# Designing a minibinder against a Dyella oxidoreductase

How does a small protein grip a surface that mixes exposed backbone, greasy side chains and charges? Backbone groups need hydrogen-bond partners, nonpolar groups need a close fit, and charges need compensation for any water they lose. This site, on a molybdopterin-dependent oxidoreductase from Dyella, poses all three problems across strands, a helix and loops.

Target sequence: MSASMLADMPHVDVTAAAHDESPSTWRGVSLVDVLLRAGVALDKPLRGRDLALFVRVTASDRYQVVFALSDLDPTLGHSQVLLVDQRNGKPLDKDGPYRLLVPGDKRPARWVRNVAFIDVVDGAAPASP

Starting binder, 67 residues: PRAEDYEVLSIIRFSEDDDPVYVVRYRDRRTGREHVRILPARGIREVARRLGLPIDLLILRFIAIHQ

Modelled complex:
Amino acid sequence: MSASMLADMPHVDVTAAAHDESPSTWRGVSLVDVLLRAGVALDKPLRGRDLALFVRVTASDRYQVVFALSDLDPTLGHSQVLLVDQRNGKPLDKDGPYRLLVPGDKRPARWVRNVAFIDVVDGAAPASP
Amino acid sequence: PRAEDYEVLSIIRFSEDDDPVYVVRYRDRRTGREHVRILPARGIREVARRLGLPIDLLILRFIAIHQ
């Protein structure tokens, strides 16, 4: 997100291409690390009701994707999702300032451009009759 | 949904300059559920100044509108 929020997180480089583009080297941080910095309870294995939490990522144009929080938990789904701010050593231009990469997906439908905000949502059904 | 349907439980701000990120923990009063929003808010100080509104209120309105 901001430079100060991300500055001391581990940064990774990934070489990957969106479906119709030449491969690029992307640089950013793990979404799990962003959520940890935000105080989301991924510092230990998810249990109980926390298994019903999900992450919703919303783009500036209102495009949205969802990840179960358990899909990101390193002891469960352990999916790699990156929040990147550089492509081939340069800040993102039209896709920026931040973009998601999901290198394990077969199609880049969840490679959200122009990330506006990220939510962690309690998805549990109400406990009432 | 209205801003009155939500209760801010905490706001953490990263960065003191023009490009803040807010981490907002809030409760939906209608369901009792707690949620977190990680919100980059470039220019929010200027919007607050122009409208004469506290930043916390703008954040609540943003949460309510962009559900």
């Amino acid at each position: 997100m901001s430079a100060s929020m991300l500055a001391d997180m581990p940064h990774v480089d990934v070489t990957a291409a969106a479906h119709d583009e030449s491969p690029s080297t992307w640089r950013g941080v793990s979404l799990v690390d962003v959520l940890l910095r935000a105080g989301v309870a991924l510092d230990k294995p998810l249990r109980g009701r926390d298994l019903a939490l999900f992450v919703r990522v919303t783009a500036s144009d209102r495009y949205q994707v969802v990840f179960a929080l358990s899909d990101l938990d390193p002891t469960l789904g352990h999916s790699q999702v990156l929040l990147v701010d550089q492509r081939n050593g340069k800040p993102l231009d039209k896709d920026g300032p931040y973009r998601l990469l999901v290198p394990g997906d077969k199609r880049p439908a969840r490679w959200v451009r122009n990330v506006a905000f990220i939510d962690v949502v309690d998805g549990a059904a109400p406990a009432s009759p | 949904p209205r801003a009155e349907d939500y209760e801010v439980l905490s706001i953490i701000r990263f960065s003191e300059d023009d490009d803040p990120v807010y981490v907002v923990r809030y409760r939906d009063r209608r369901t009792g559920r707690e949620h977190v929003r990680i919100l980059p808010a470039r220019g929010i100080r200027e919007v607050a100044r122009r409208l004469g509104l506290p930043i916390d209120l703008l954040i609540l309105r943003f949460i309510a509108i962009h559900q």

All structures and binding outcomes here are predicted from models of the complex, not measured. Each candidate carries mutations in the binder and is compared with the parent, the best design so far.

## 1. Positions 19 and 34

Here is what D to T at position 19 and E to Y at position 34 do together: they lower predicted affinity sharply. In the parent, D19 only grazes target S2, and E34 grazes target D122. The candidate has no reliable docked arrangement. Such light contacts do not explain the loss, and neither mutation can be singled out. The starting design remains the parent.

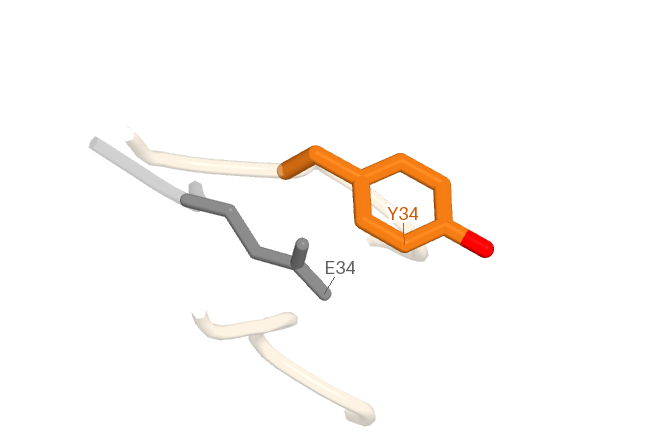
E to Y at position 34, with the old side chain gray and the new one orange; target residues, blue in these close-ups, are too distant to appear. Dashes in these pictures mark polar contacts in a single prediction; some don't hold up in repeat predictions, and the text doesn't count them.

## 2. Position 33

The predicted binding change for R to S at position 33 is a decrease. The parent's R33, on strand 3, forms a salt bridge with target D122 and hydrogen-bonds to the target backbone at D122, A124 and A125. Serine is short and neutral, so it probably cannot replace these links. The model no longer places the binder with confidence, and the mutation is dropped.

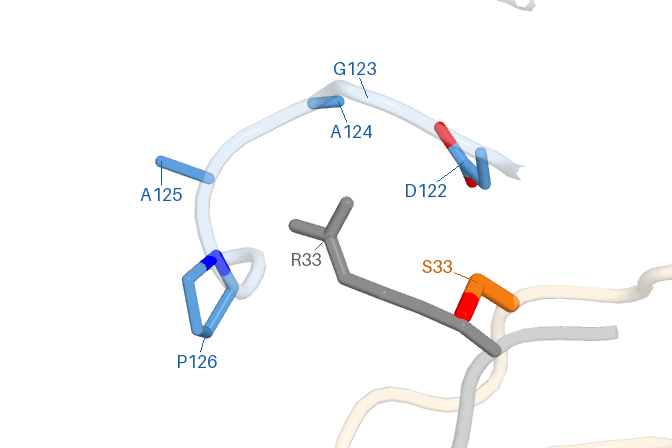
R to S at position 33, beside target D122 through P126.

## 3. Position 61

For R to E at position 61, predicted binding is lower. This helix 2 position makes no lasting contact with the target as either residue, so the contacts offer no explanation. The charge reversal might act through the binder's own fold or through longer-range electrostatics. The parent stays.

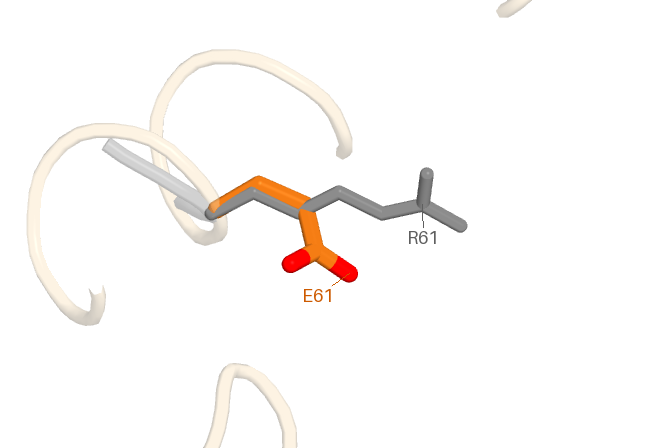
R to E at position 61, with no target residue near enough to draw.

## 4. Positions 15 and 23

Combining S to D at position 15 with V to S at position 23 makes predicted binding much weaker. In the parent, S15 makes a backbone hydrogen bond to target S4, and V23 rests against target M5 and A38. The candidate's placement is uncertain. A hydroxyl may suit that nonpolar patch poorly, but the new charge at position 15 could also contribute. Neither mutation is kept.

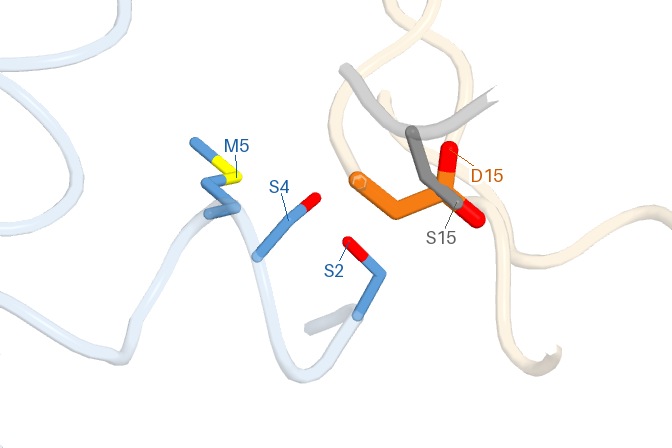
S to D at position 15 near target S2, S4 and M5, with the candidate overlaid on the parent's pose.

## 5. Position 33

Changing R to D at position 33 lowers predicted affinity sharply, and no dependable pose emerges. Aspartate lacks the donors that arginine offers the target backbone, and it would put a negative charge near target D122. Repulsion added to lost bonds plausibly explains why it fares worse than serine. R33 stays.

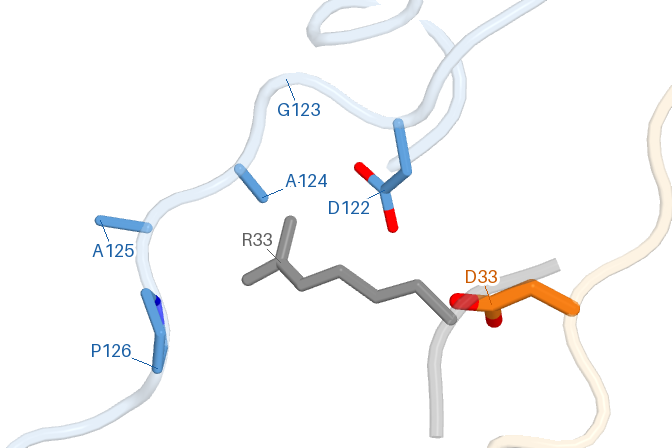
R to D at position 33, beside target D122 through P126.

## 6. Positions 14 and 38

The predicted change for F to L at position 14 with I to M at position 38 is a large decrease in binding. The parent's F14 lies against target M5 and R37. Its I38 touches target A38 and I118 and pairs backbones with I118. Both replacements are hydrophobic, yet the complex cannot be modelled confidently. Shape therefore seems to matter at one or both positions. The pair is discarded.

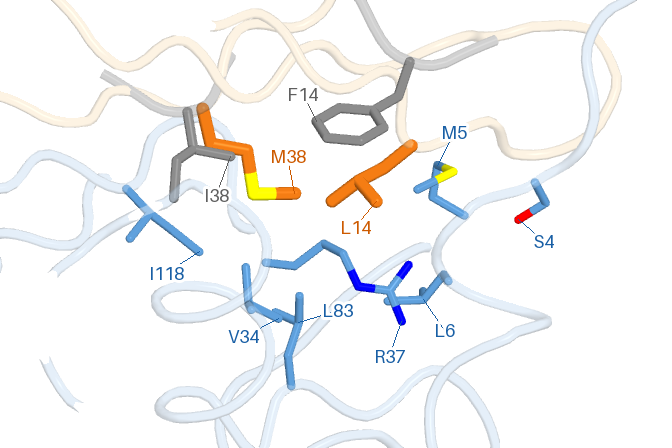
I to M at position 38 and F to L at position 14, among target residues including M5, V34, R37 and I118.

## 7. Positions 23 and 38

For V to A at position 23 with I to M at position 38, predicted binding is lower. The smaller A23 still touches target A38 but no longer reaches M5. Binder M38 keeps the contacts of isoleucine and adds target V34, while binder F14 picks up target A38.

Added contacts do not guarantee a better fit. The cost may come from thinner cover over M5 or from methionine's flexibility, and this pair cannot separate the two. The parent is unchanged.

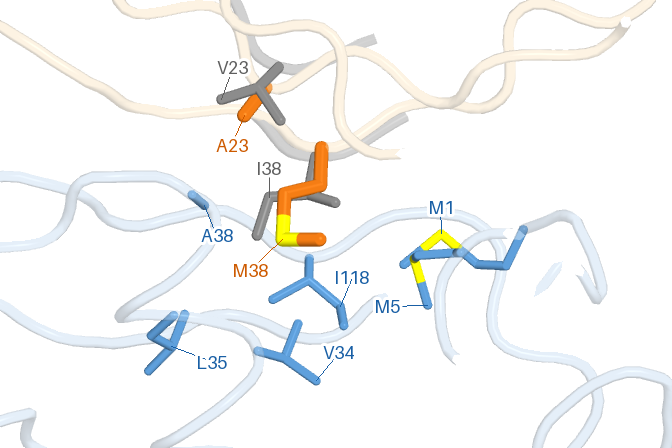
I to M at position 38 and V to A at position 23, near target M5, V34, A38 and I118.

## 8. Position 14

Changing F to Y at position 14 makes predicted binding stronger. The ring stays against target M5 and R37, and the residue gains a hydrogen bond to the backbone of target R37. Tyrosine's hydroxyl probably supplies this bond, adding a polar anchor without sacrificing packing. Elsewhere, binder I38 now meets target M1, and binder P40 meets target A116. This candidate becomes the parent.

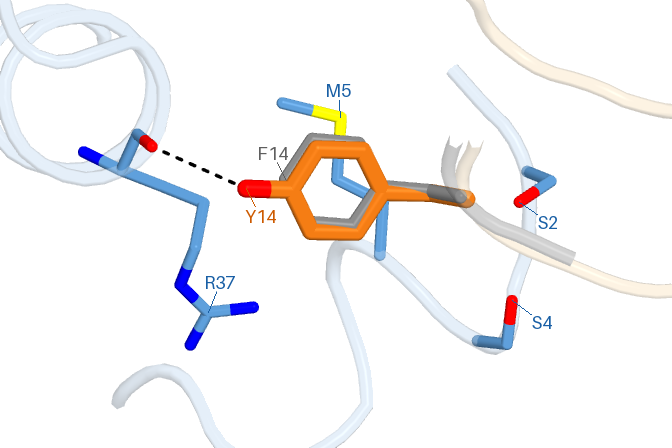
F to Y at position 14, with target S2, S4, M5 and R37.

## 9. Position 34

Changing E to P at position 34 leaves predicted affinity about the same. Glutamate only brushes target D122, and proline makes no persistent contact. Binder H35 loses its hydrogen bond and packing with D122, and binder I38 loses target M1. These links appear to count for little in this parent. With no clear gain, the proline is not carried forward.

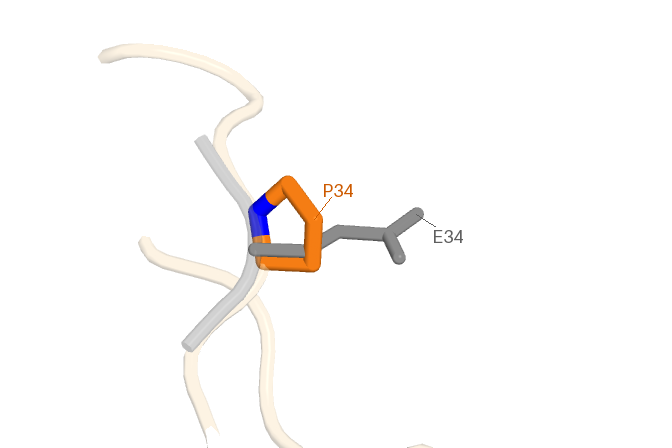
E to P at position 34, with no target residue in drawing range.

## 10. Position 38

The predicted binding change for I to P at position 38 is a large decrease. The parent's I38 nestles among target M1, M5, A38 and I118 and hydrogen-bonds to I118, backbone to backbone. Proline has no amide hydrogen and fits poorly within a strand, so it likely disrupts both pairing and packing. No convincing complex results, and I38 stays.

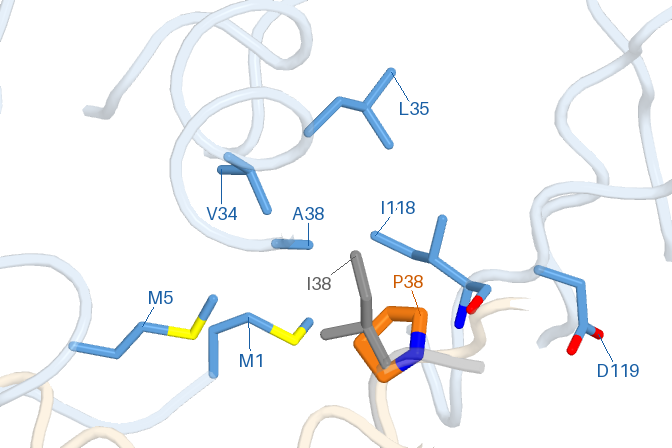
I to P at position 38, overlaid on the parent's pose near target M1, M5, A38 and I118.

## 11. Position 37

For R to E at position 37, predicted binding is much lower. Binder R37 lies along target F117 and forms a salt bridge with D119, although it also sits near the positive target R56. Glutamate would relieve that repulsion but set acid against acid at D119, apparently a poor trade. The docking becomes uncertain, and arginine is retained.

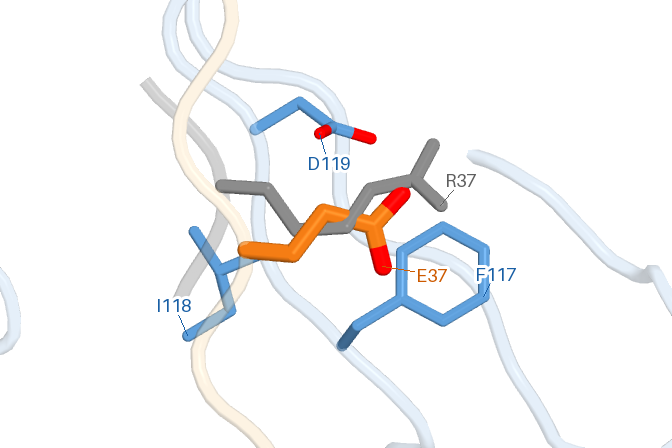
R to E at position 37, overlaid on the parent's pose beside target F117, I118 and D119.

## 12. Positions 15 and 62

Combining S to N at position 15 with F to H at position 62 makes predicted binding stronger. Serine in this parent only skims target S2 and S4, whereas N15 packs against S2 and hydrogen-bonds to it. Position 62 has no stable target contact before or after.

Binder E16 gains hydrogen bonds to target S4 and the M5 backbone, and binder V23 gains contact with M5. Binder V21 leaves target M1 and S2, and binder R37 is no longer close to target R56. A better fit to the target's N-terminal segment is a plausible cause, but neither mutation is tested alone. Both pass into the new parent.

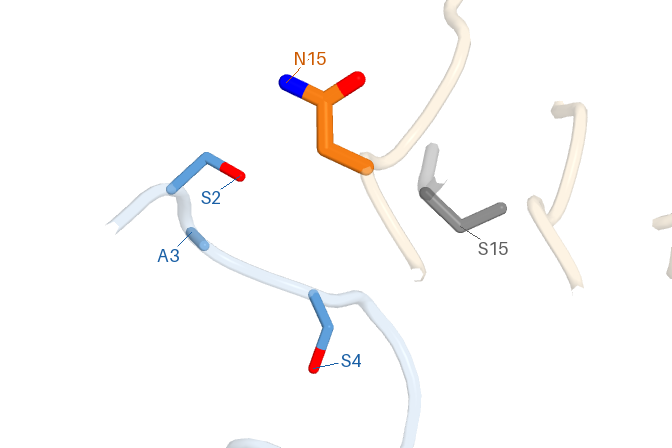
S to N at position 15, with target S2, A3 and S4.

## 13. Position 34

Changing E to R at position 34 lowers predicted affinity. A positive charge near target D122 might look attractive, but arginine, like glutamate, only grazes it and forms no salt bridge. Binder N15 also stops packing against target S2. The local contacts leave the decline unexplained, and E34 stays.

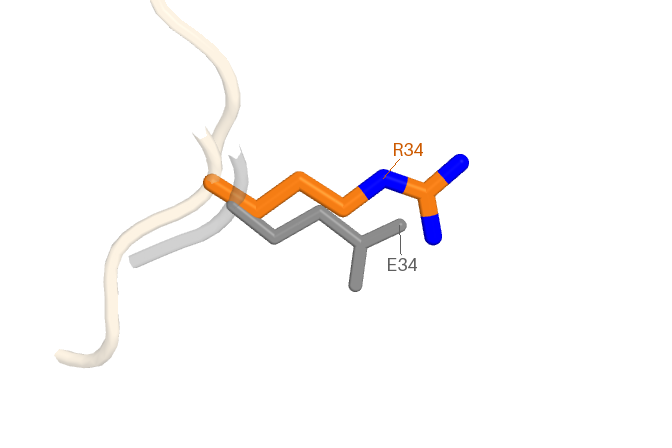
E to R at position 34, with no target residue close enough to show.

## 14. Position 35

The predicted binding change for H to V at position 35 is an increase. Histidine touches target V121 and hydrogen-bonds to the D122 backbone. Valine gives up that bond but packs against both D119 and V121. Branched at its beta carbon, valine favors strand geometry, so it may steady strand 3 while fitting the neighboring target strand. This candidate becomes the parent.

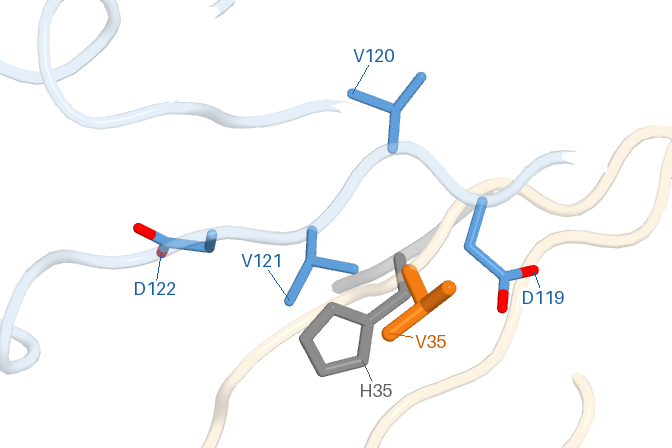
H to V at position 35, against target D119 through D122.

## 15. Positions 16 and 33

For E to Q at position 16 with R to A at position 33, predicted binding is much lower. The parent's E16 hydrogen-bonds to target S4 and the backbone of M5, L6 and A7, whereas Q16 holds no regular contact. A carboxylate is probably the better acceptor for a run of backbone amides.

Binder R33 packs against target D122 and bonds to the A124 backbone, while alanine only brushes D122. Binder R25, R42 and E46 also lose contacts, with target G39, P97 and S60 respectively. Each mutation removes an anchor, so their shares of the loss are unknown. Both are rejected.

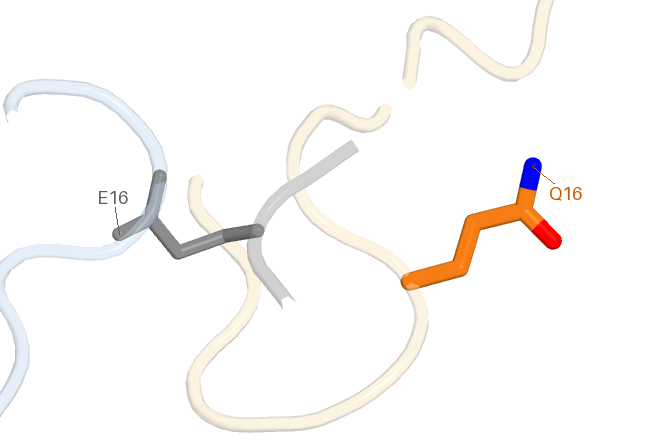
E to Q at position 16, with the parent overlaid on the candidate's pose and no target residue near enough to draw.

## 16. Positions 14 and 34

Combining Y to T at position 14 with E to P at position 34 makes predicted binding much weaker. Threonine loses tyrosine's packing on target M5 and R37 and its hydrogen bond to that arginine's backbone. Binder I38 also loses target M5, and binder E46 loses target S60.

Proline's neutral result in candidate 9 suggests that the missing ring is responsible. However, E34 in this parent has a backbone hydrogen bond with target D122, while P34 only skims V120 and D122, so proline may now cost something too. The parent stands.

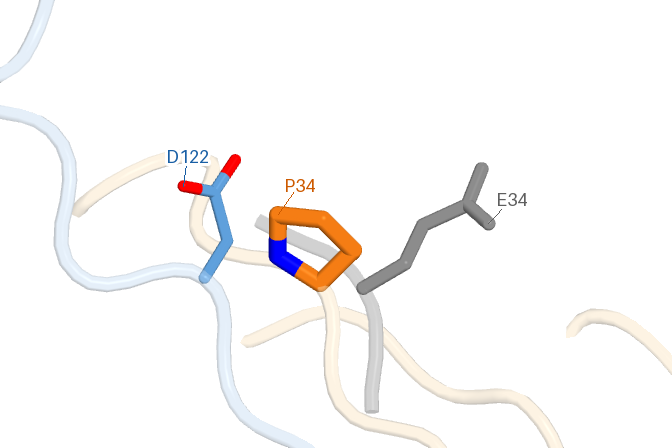
E to P at position 34, next to target D122.

## 17. Position 37

Changing R to V at position 37 lowers predicted affinity sharply, leaving no trustworthy pose. Valine suits strands, but it cannot form arginine's salt bridge with target D119 and has less reach along F117. Since both neutral valine and acidic glutamate fare badly, the loss of arginine's own interactions seems to matter, beyond any repulsion. R37 is kept.

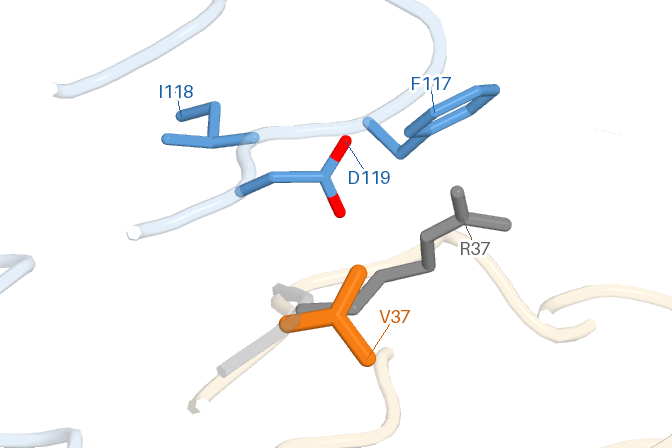
R to V at position 37, beside target F117, I118 and D119.

## The resulting design

The best design overall is candidate 14. It carries F to Y at position 14, S to N at position 15, H to V at position 35 and F to H at position 62. Its modelled interface is confident, and it is predicted to bind far better than the starting design.

Final sequence: PRAEDYEVLSIIRYNEDDDPVYVVRYRDRRTGREVVRILPARGIREVARRLGLPIDLLILRHIAIHQ

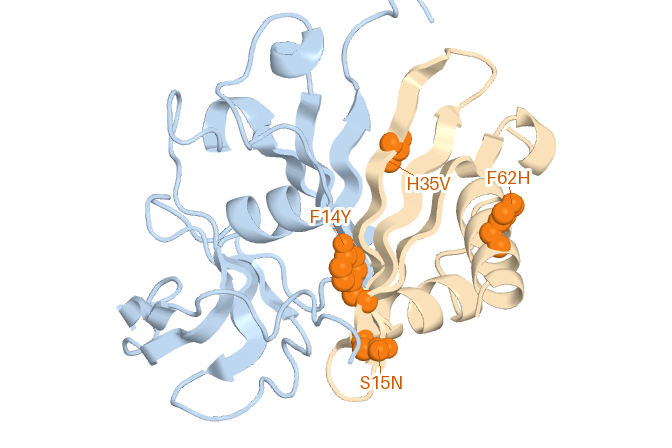
The final complex, with the target pale blue, the binder pale orange and the side chains that differ from the start as orange spheres.

## What this target wants from a binder

The predictions favor a binder strand that pairs with the target's strand, with binder positions 34, 36 and 38 hydrogen-bonding to the backbone of target D122, V120 and I118. Along it, they favor valine at 35 against target V121 and arginine at 37 for target F117 and D119. Arginine is also preferred at 33, where it reaches target D122 and the loop beyond.

Around target M5 and the nearby helix, the favored binder has tyrosine at 14, combining a ring with a hydrogen-bond donor, and branched nonpolar residues, valine at 23 and isoleucine at 38. Asparagine at 15 and glutamate at 16 supply polar partners for the target's N-terminal segment. Support for the choices at 15, 16 and 23 comes only from paired mutations, as it does for histidine at 62.

The predictions argue against short or acidic side chains at binder positions 33 and 37, against proline at 38, and, less directly, against losing the ring at 14. They also disfavor the charge reversals tried at 34 and 61, so a side chain with little or no target contact cannot be assumed free to change.